Shaping a minibinder against a Microbacterium DNA mismatch repair protein

The starting design was a helical minibinder of 85 residues, modelled lying against the strands of a DNA mismatch repair protein from Microbacterium. The target sequence used may represent just one domain of that protein.

Target: MNALITQPLEITVHHHEIIRGVGAGLWRVTDHRSFVLGNIQALPESLGVRYHAMRFHPPTATFRSVGAFWSPDEALLCLRHSR

Starting design: MSRVERFLRRAAEILATAGERERKRLLKRVFDAVMAMPDSEAERVLRELKKMYRKVERSGNPLAEEILEELRNYIKIARDIAASA

The predicted pose of the binder on its target:
């Protein structure tokens, strides 16, 4: 069986965040100082792929949903602005 | 021992005998820990996940195969992060 290939997240806005694919449809997002901001999960739905933004909540060390979007750019911007 | 290691060791004990409710809740906590770890912790977390896997595998828990399937995914994530650190 071939190795699983992680597809790049299509981000077109200017960004300094580090976005690392860590599985099929899953990306970890860190800021330029290597602190985790959140993750983005791509889920296929009937009308297309939805990008779920999951904000990292440091006091509980958990990820919490903060929105679902039709584009990766929106998901990234949501994580950035929800800091 | 780090906070993440302590948590993962405790989670392994609970997963060995977990029912459906505990399994779902605790596996989410394990997933979040893997996704939130600093890259410098990745090898350490990978080792703890492998120990957790073996503990659940030997446990006799009726839910073991469901738990092991999720743990295989988490191990893959941790391994990829460790390799790129």
């Amino acid at each position: 069986m071939n190795a699983l290939i992680t597809q790049p997240l299509e981000i077109t806005v200017h960004h300094h965040e580090i976005i690392r694919g860590v599985g099929a449809g899953l990306w970890r997002v860190t800021d330029h100082r290597s602190f985790v901001l959140g993750n983005i999960q791509a889920l296929p739905e009937s009308l297309g792929v939805r990008y779920h933004a999951m904000r990292f909540h440091p006091p509980t060390a958990t990820f919490r949903s903060v929105g679902a979007f039709w584009s990766p750019d929106e998901a990234l911007l949501c994580l950035r602005h929800s800091r | 021992m780090s906070r993440v290691e302590r948590f993962l060791r405790r989670a392994a004990e609970i997963l060995a005998t977990a029912g459906e409710r505990e399994r779902k809740r605790l596996l989410k906590r394990v997933f979040d820990a893997v996704m939130a770890m600093p890259d410098s912790e990745a090898e350490r977390v990978l080792r703890e996940l492998k120990k957790m896997y073996r503990k659940v595998e030997r446990s006799g828990n009726p839910l073991a195969e469901e738990i092991l399937e999720e743990l295989r995914n988490y191990i893959k994530i941790a391994r990829d992060i460790a390799a790129s650190a």

Most of the contact came from the binder's helix 2. Its K28 and D32 hydrogen-bonded to the backbone of target F63, F31 rested on target L26, and A36 lay against target F56 and F63. Binder M35 reached into a patch formed by target V22, L26, R28, N39 and F63. Just past this helix, the backbone of binder M37 hydrogen-bonded to target R28, and binder D39 formed salt bridges with target R20 and R28. From helix 4, I77 and I81 leaned on target V22.

All structures and binding effects described here were computed, and only experiments could confirm them. Each step made replacements in the binder and was compared with the running best, initially the starting design.

The first step, K28R+F31E, was predicted to be very harmful. No reliable binding pose emerged. Arginine kept the charge of the lysine that had bonded to the backbone of target F63, but glutamate put a charge where a ring had covered target L26. Losing that hydrophobic cover was a plausible cause, although the two effects could not be separated.

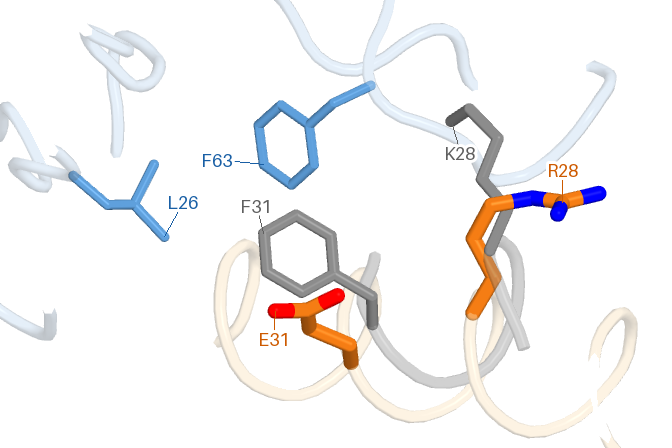
K28R+F31E beside target L26 and F63, with old side chains in gray, new ones in orange and target residues in blue. These views use one predicted model apiece and draw its polar contacts as dashes; the text follows the consensus of the predictions, so the two can differ.

E69S+R79E was predicted to be harmless, scoring about level with the running best. Both positions lay on helix 4, and neither had a lasting contact with the target before or after. With nothing gained, the starting design was retained.

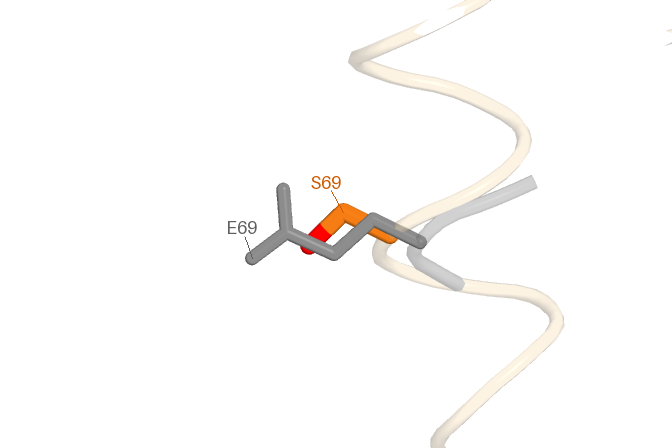
E69S, with no target residue near enough to be drawn.

The calculation strongly disfavored F31L+K76M. The complex could no longer be placed with confidence. Binder K76, on helix 4, had made no stable contact, so suspicion fell on position 31. Leucine is hydrophobic but smaller than phenylalanine, and it may have been a poor substitute for the broad ring over target L26.

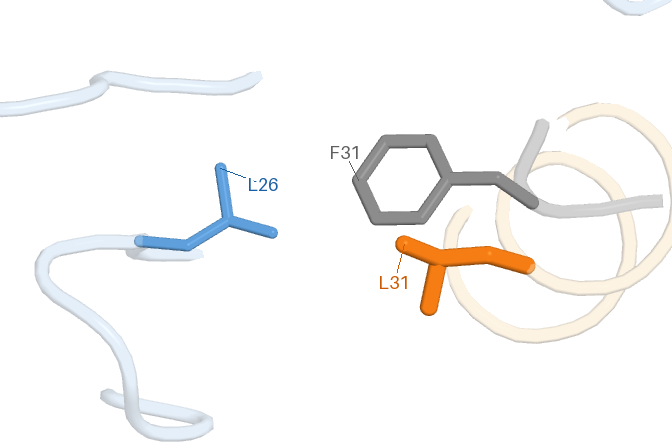
F31L next to target L26.

Next came T17S+R54E, which was predicted to do serious harm. It left no dependable pose, even though neither T17 on helix 1 nor R54 on helix 3 had consistently touched the target. The contacts did not explain this result. An effect on the binder's own fold was one possibility.

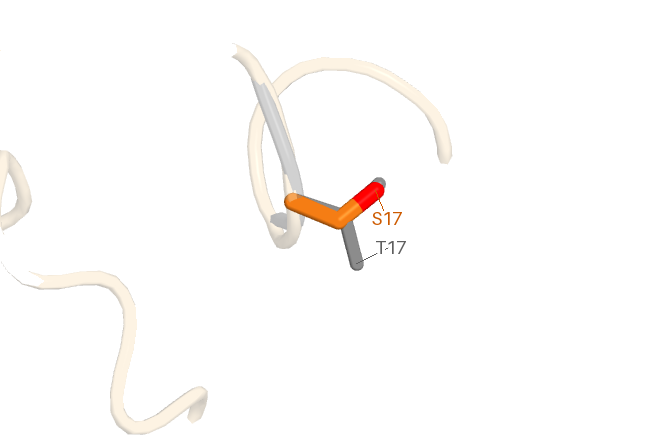
T17S overlaid on the earlier design's pose, with no target residue close enough to show.

M35F+S84Y was heavily disfavored by the calculation. Here too the binding mode became uncertain. Binder M35 had threaded its flexible side chain among target V22, L26, R28, N39 and F63, a space that a rigid ring may not have fitted. S84, near the end of helix 4, had only grazed target R20, though a bulky tyrosine there could also have contributed.

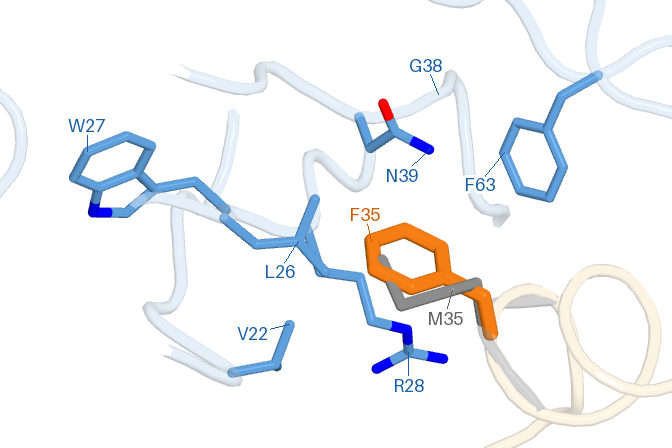
M35F among target V22, L26, W27, R28, G38, N39 and F63.

For K28F+D32E, the prediction was one of severe harm. The model found no convincing arrangement once both binder residues that bonded to the backbone of target F63 had changed. Phenylalanine has no side-chain group for such a bond, and glutamate carries its acid one carbon farther out than aspartate. Backbone partners have little freedom to move, so reach probably mattered.

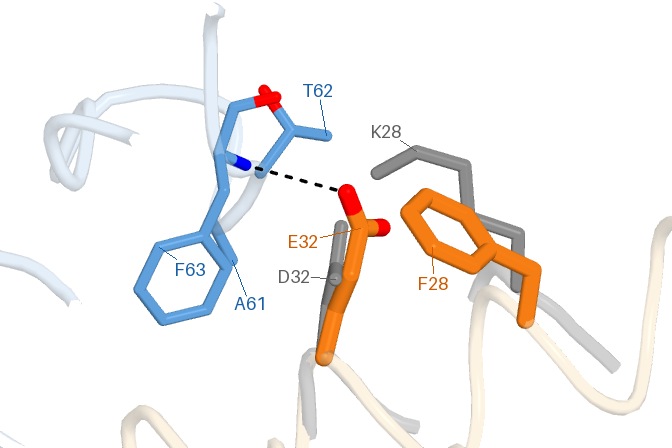
K28F+D32E alongside target A61, T62 and F63.

K28M+M37Y was also predicted to be very harmful. No trustworthy pose remained. Methionine resembles lysine in length but lacks the amino group available to bond to target F63. Binder M37 had bonded to target R28 through its backbone, which tyrosine could in principle also do, though a ring might have disturbed the loop.

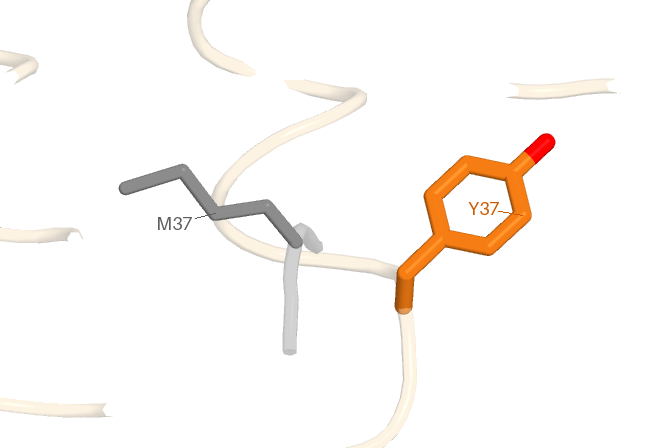
M37Y, with no target residue within drawing range.

The calculation came down firmly against I81G+S84Q. The pair gave no well-defined complex. Glycine removed the side chain that had rested on target V22, and it also tends to loosen a helix. Either effect could have unsettled the end of helix 4, while the role of glutamine in place of S84, near target R20, was unclear.

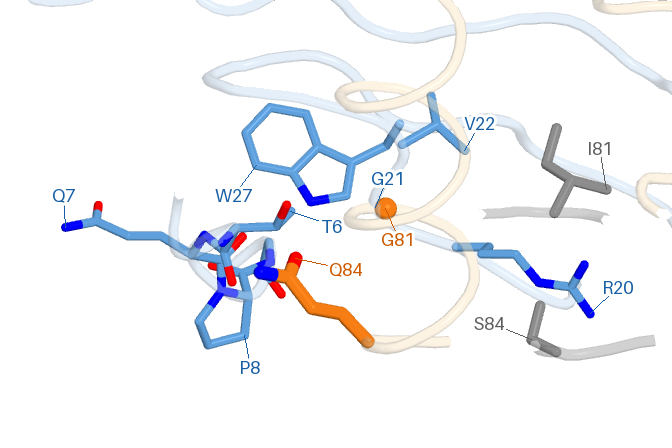
I81G+S84Q overlaid on the earlier pose, near target T6, Q7, P8, L9, R20, G21, V22 and W27.

A36G+K76Q was predicted to be helpful and became the running best. Where alanine had pressed against target F56 and F63, glycine only brushed those rings and target R28 and V36. Position 76 had no steady contact in either form. Elsewhere, the backbone of binder M35 gained a hydrogen bond to target R28, and binder I81 lost its packing against target V22. Removing a methyl group may have let helix 2 settle differently, but neither replacement could be credited alone.

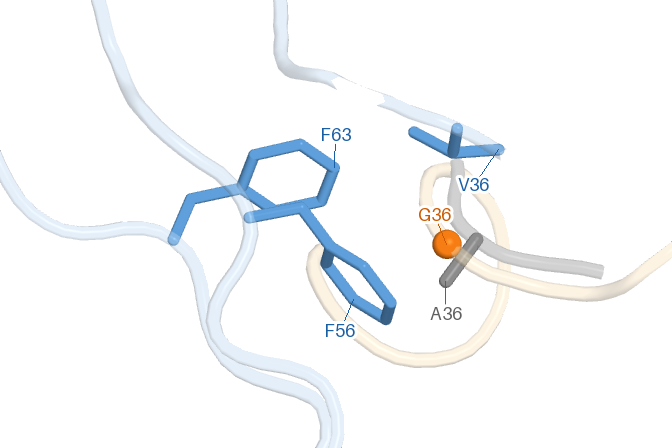
A36G facing target V36, F56 and F63.

Made on this new background, A33Y+S84Y was disfavored by the calculation. Position 33 on helix 2 merely skimmed target A61, whether alanine or tyrosine. Binder S84 by now hydrogen-bonded to target R20. Tyrosine still lay against that arginine but bonded to the backbone of target G21 instead, and binder D80 gained contact with target V22. The new contacts may not have repaid the lost bond to the arginine.

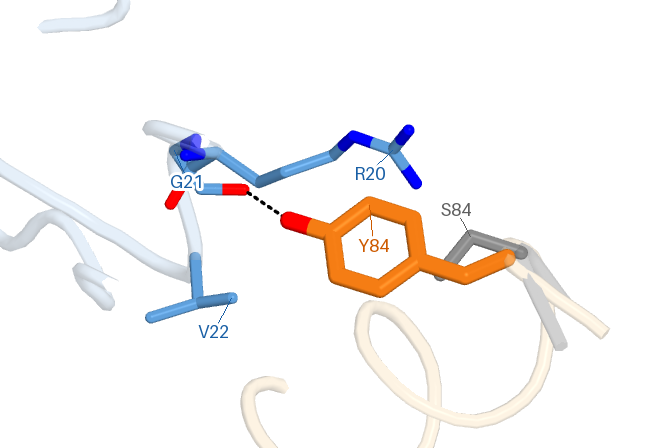
S84Y beside target R20, G21 and V22.

R29T+D80L was predicted to be harmful. On helix 4, leucine settled against target L4 and V22, where aspartate had hardly reached V22, and this looked like a good hydrophobic match. On helix 2, threonine gave up the arginine's faint contacts with target T60 and T62, and it is also a poorer helix former. The cost may have arisen there, but the contacts did not settle it.

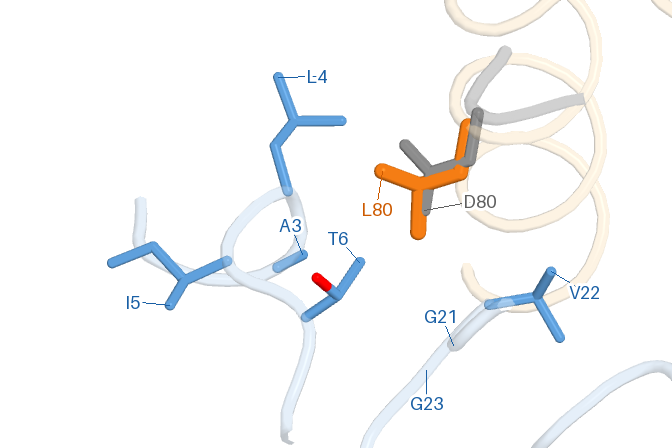
D80L near target A3, L4, I5, T6, G21, V22 and G23.

G36A+R79E was strongly disfavored by the calculation. The restored alanine again packed against target F56 and F63, and position 79 had no stable contact in either form. The size of the loss was not evident from these contacts. R79E had been tolerated alongside E69S, so its effect, or that of alanine, may have depended on the surrounding sequence.

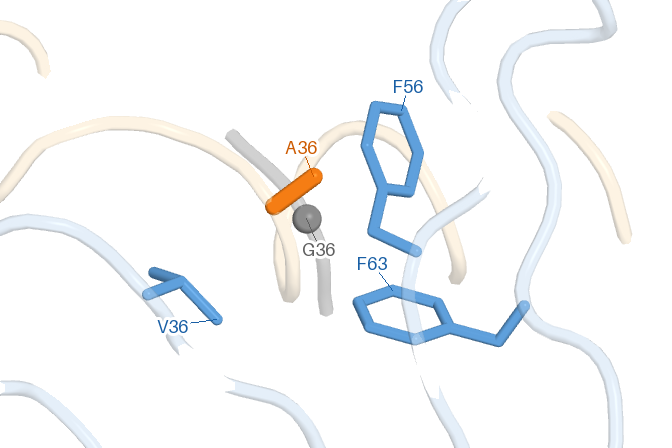
G36A against target V36, F56 and F63.

With D80E+I81F, the predicted harm was large. The pose was no longer reliable. Glutamate kept a negative charge beside hydrophobic target V22 while extending its reach, and phenylalanine enlarged a residue that in the running best lay against target R28. Charge mismatch or crowding could each have been responsible.

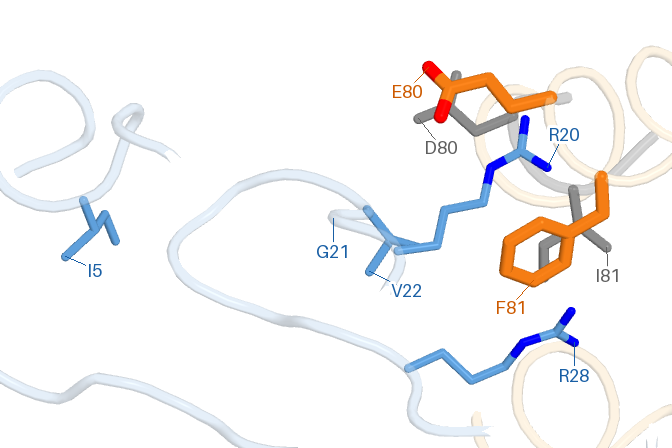
D80E+I81F near target I5, R20, G21, V22 and R28.

The calculation favored E43R+D80I, and both replacements were carried forward. Isoleucine lay against target L4, T6 and V22, turning a marginal contact into a hydrophobic link to both a strand and the target's N-terminal loop. That was an appealing explanation, yet leucine had made similar contacts in a disfavored pair. Isoleucine's branched shape may have fitted better, or the accompanying replacements may have made the difference, although position 43 on helix 3 had no steady target contact before or after.

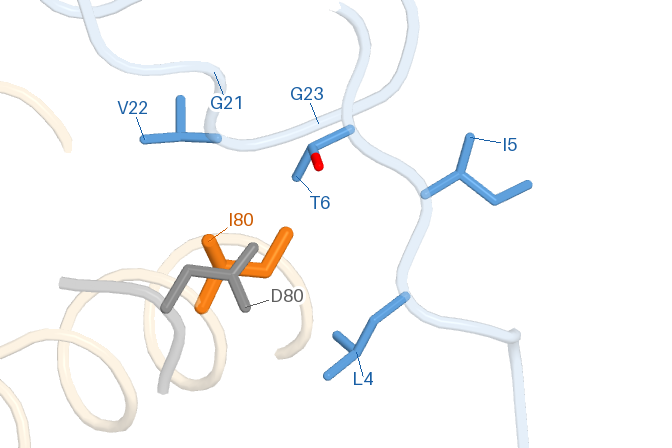
D80I among target L4, I5, T6, G21, V22 and G23.

D32E+M35K was predicted to be severely harmful. No credible pose was obtained. Lysine is long and flexible like methionine, but it would have brought a positive charge into a largely hydrophobic patch next to target R28. Glutamate again lengthened the binder residue that had fitted against target T62 and F63.

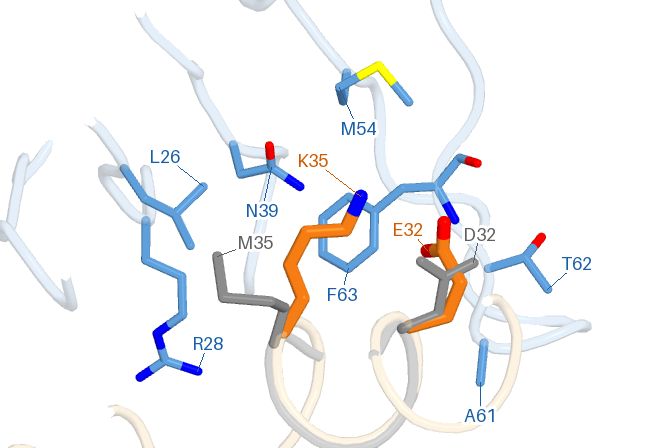
D32E+M35K overlaid on the earlier pose, with target L26, R28, N39, M54, A61, T62 and F63.

F31R+D32W was sharply disfavored by the calculation. Arginine made only glancing contact with target L26 and Q41, in place of phenylalanine's firm contact with L26. Tryptophan still lay on target T62 and F63 but lost aspartate's hydrogen bond to the F63 backbone, and binder K28 lost its bond there too. Bulk apparently could not stand in for these polar links.

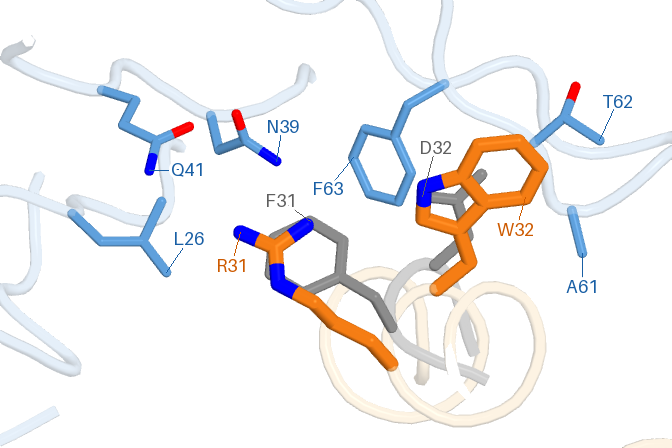
F31R+D32W beside target L26, N39, Q41, A61, T62 and F63.

G36A+I77T was predicted to be helpful, and it replaced the running best. Alanine regained its packing on target F56 and F63. Isoleucine at 77 had rested on target V22 and L26, whereas threonine kept the V22 contact and added a hydrogen bond to that residue's backbone. The backbones of binder I80 and I81 gained bonds to target R20, while target R28 lost its bonds to the backbones of binder M35 and M37 and its packing with I81. Since G36A had also appeared in a strongly disfavored pair, alanine's value probably depended on context, perhaps on how helix 4 was seated.

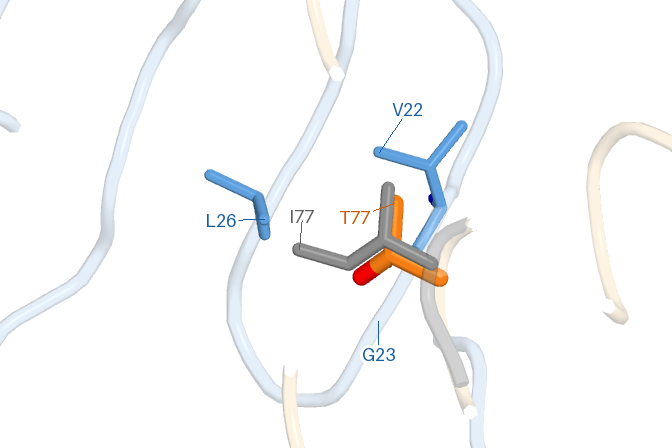
I77T next to target V22, G23 and L26.

M35R+I81A was predicted to be very harmful. The model lost any confident placement of the binder. Arginine, like lysine before it, would have set a positive charge close to target R28, and alanine shortened a side chain that had covered target V22. Both plausibly weakened the hydrophobic center of the interface.

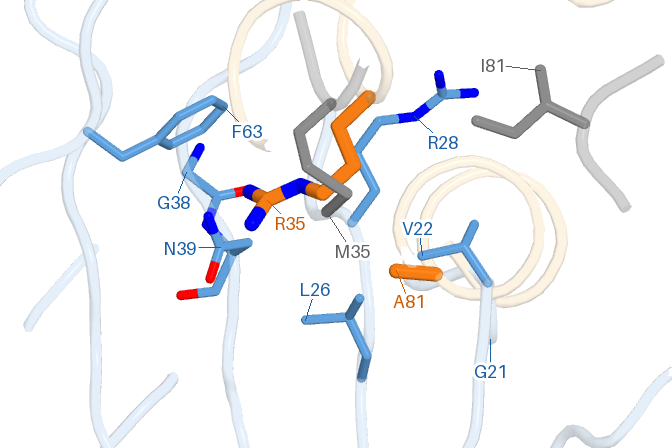
M35R+I81A overlaid on the earlier pose, among target G21, V22, L26, R28, G38, N39 and F63.

The best design overall was the one produced by G36A+I77T. It differed from the start by E43R+K76Q+I77T+D80I, with position 36 back to alanine. The calculation favored it over the start by a wide margin and modelled its interface with confidence.

Final design: MSRVERFLRRAAEILATAGERERKRLLKRVFDAVMAMPDSEARRVLRELKKMYRKVERSGNPLAEEILEELRNYIQTARIIAASA

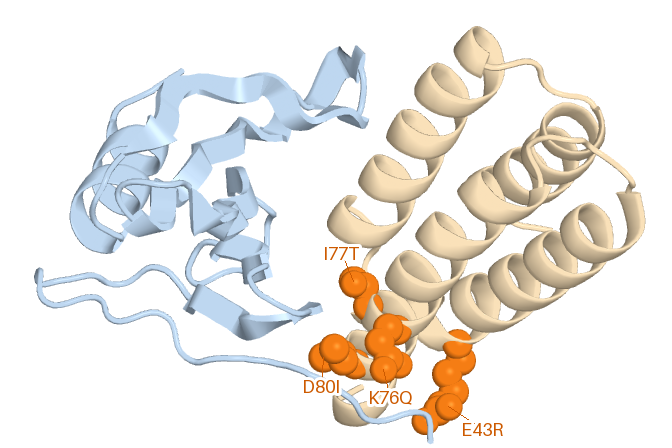
The whole final complex, with the target in pale blue, the binder in pale orange and side chains that differ from the start as orange spheres.

Because replacements came in pairs, the lessons for single positions remained inferences. On helix 2, the predictions favored keeping K28 and the short acid D32 for the backbone of target F63, aromatic F31 over target L26, flexible and uncharged M35 in the central patch, and a small residue at 36 beside target F56 and F63. Binder D39, never varied, supplied the negative charge for target R20 and R28.

On helix 4, the predictions favored a mixture of hydrophobic and small polar side chains around target V22: T77 to bond to its backbone, I80 to cover it along with target L4 and T6, and I81 to pack beside it, with S84 bonding to target R20. In the final model, binder Q76 also bonded to the backbone of target A3 and joined R79 against target L4. The predictions argued against charge or a smaller side chain at binder position 31, charge or a ring at 35, larger residues at 32 or 84, loss of the lysine at 28, and shrinking or enlarging I81.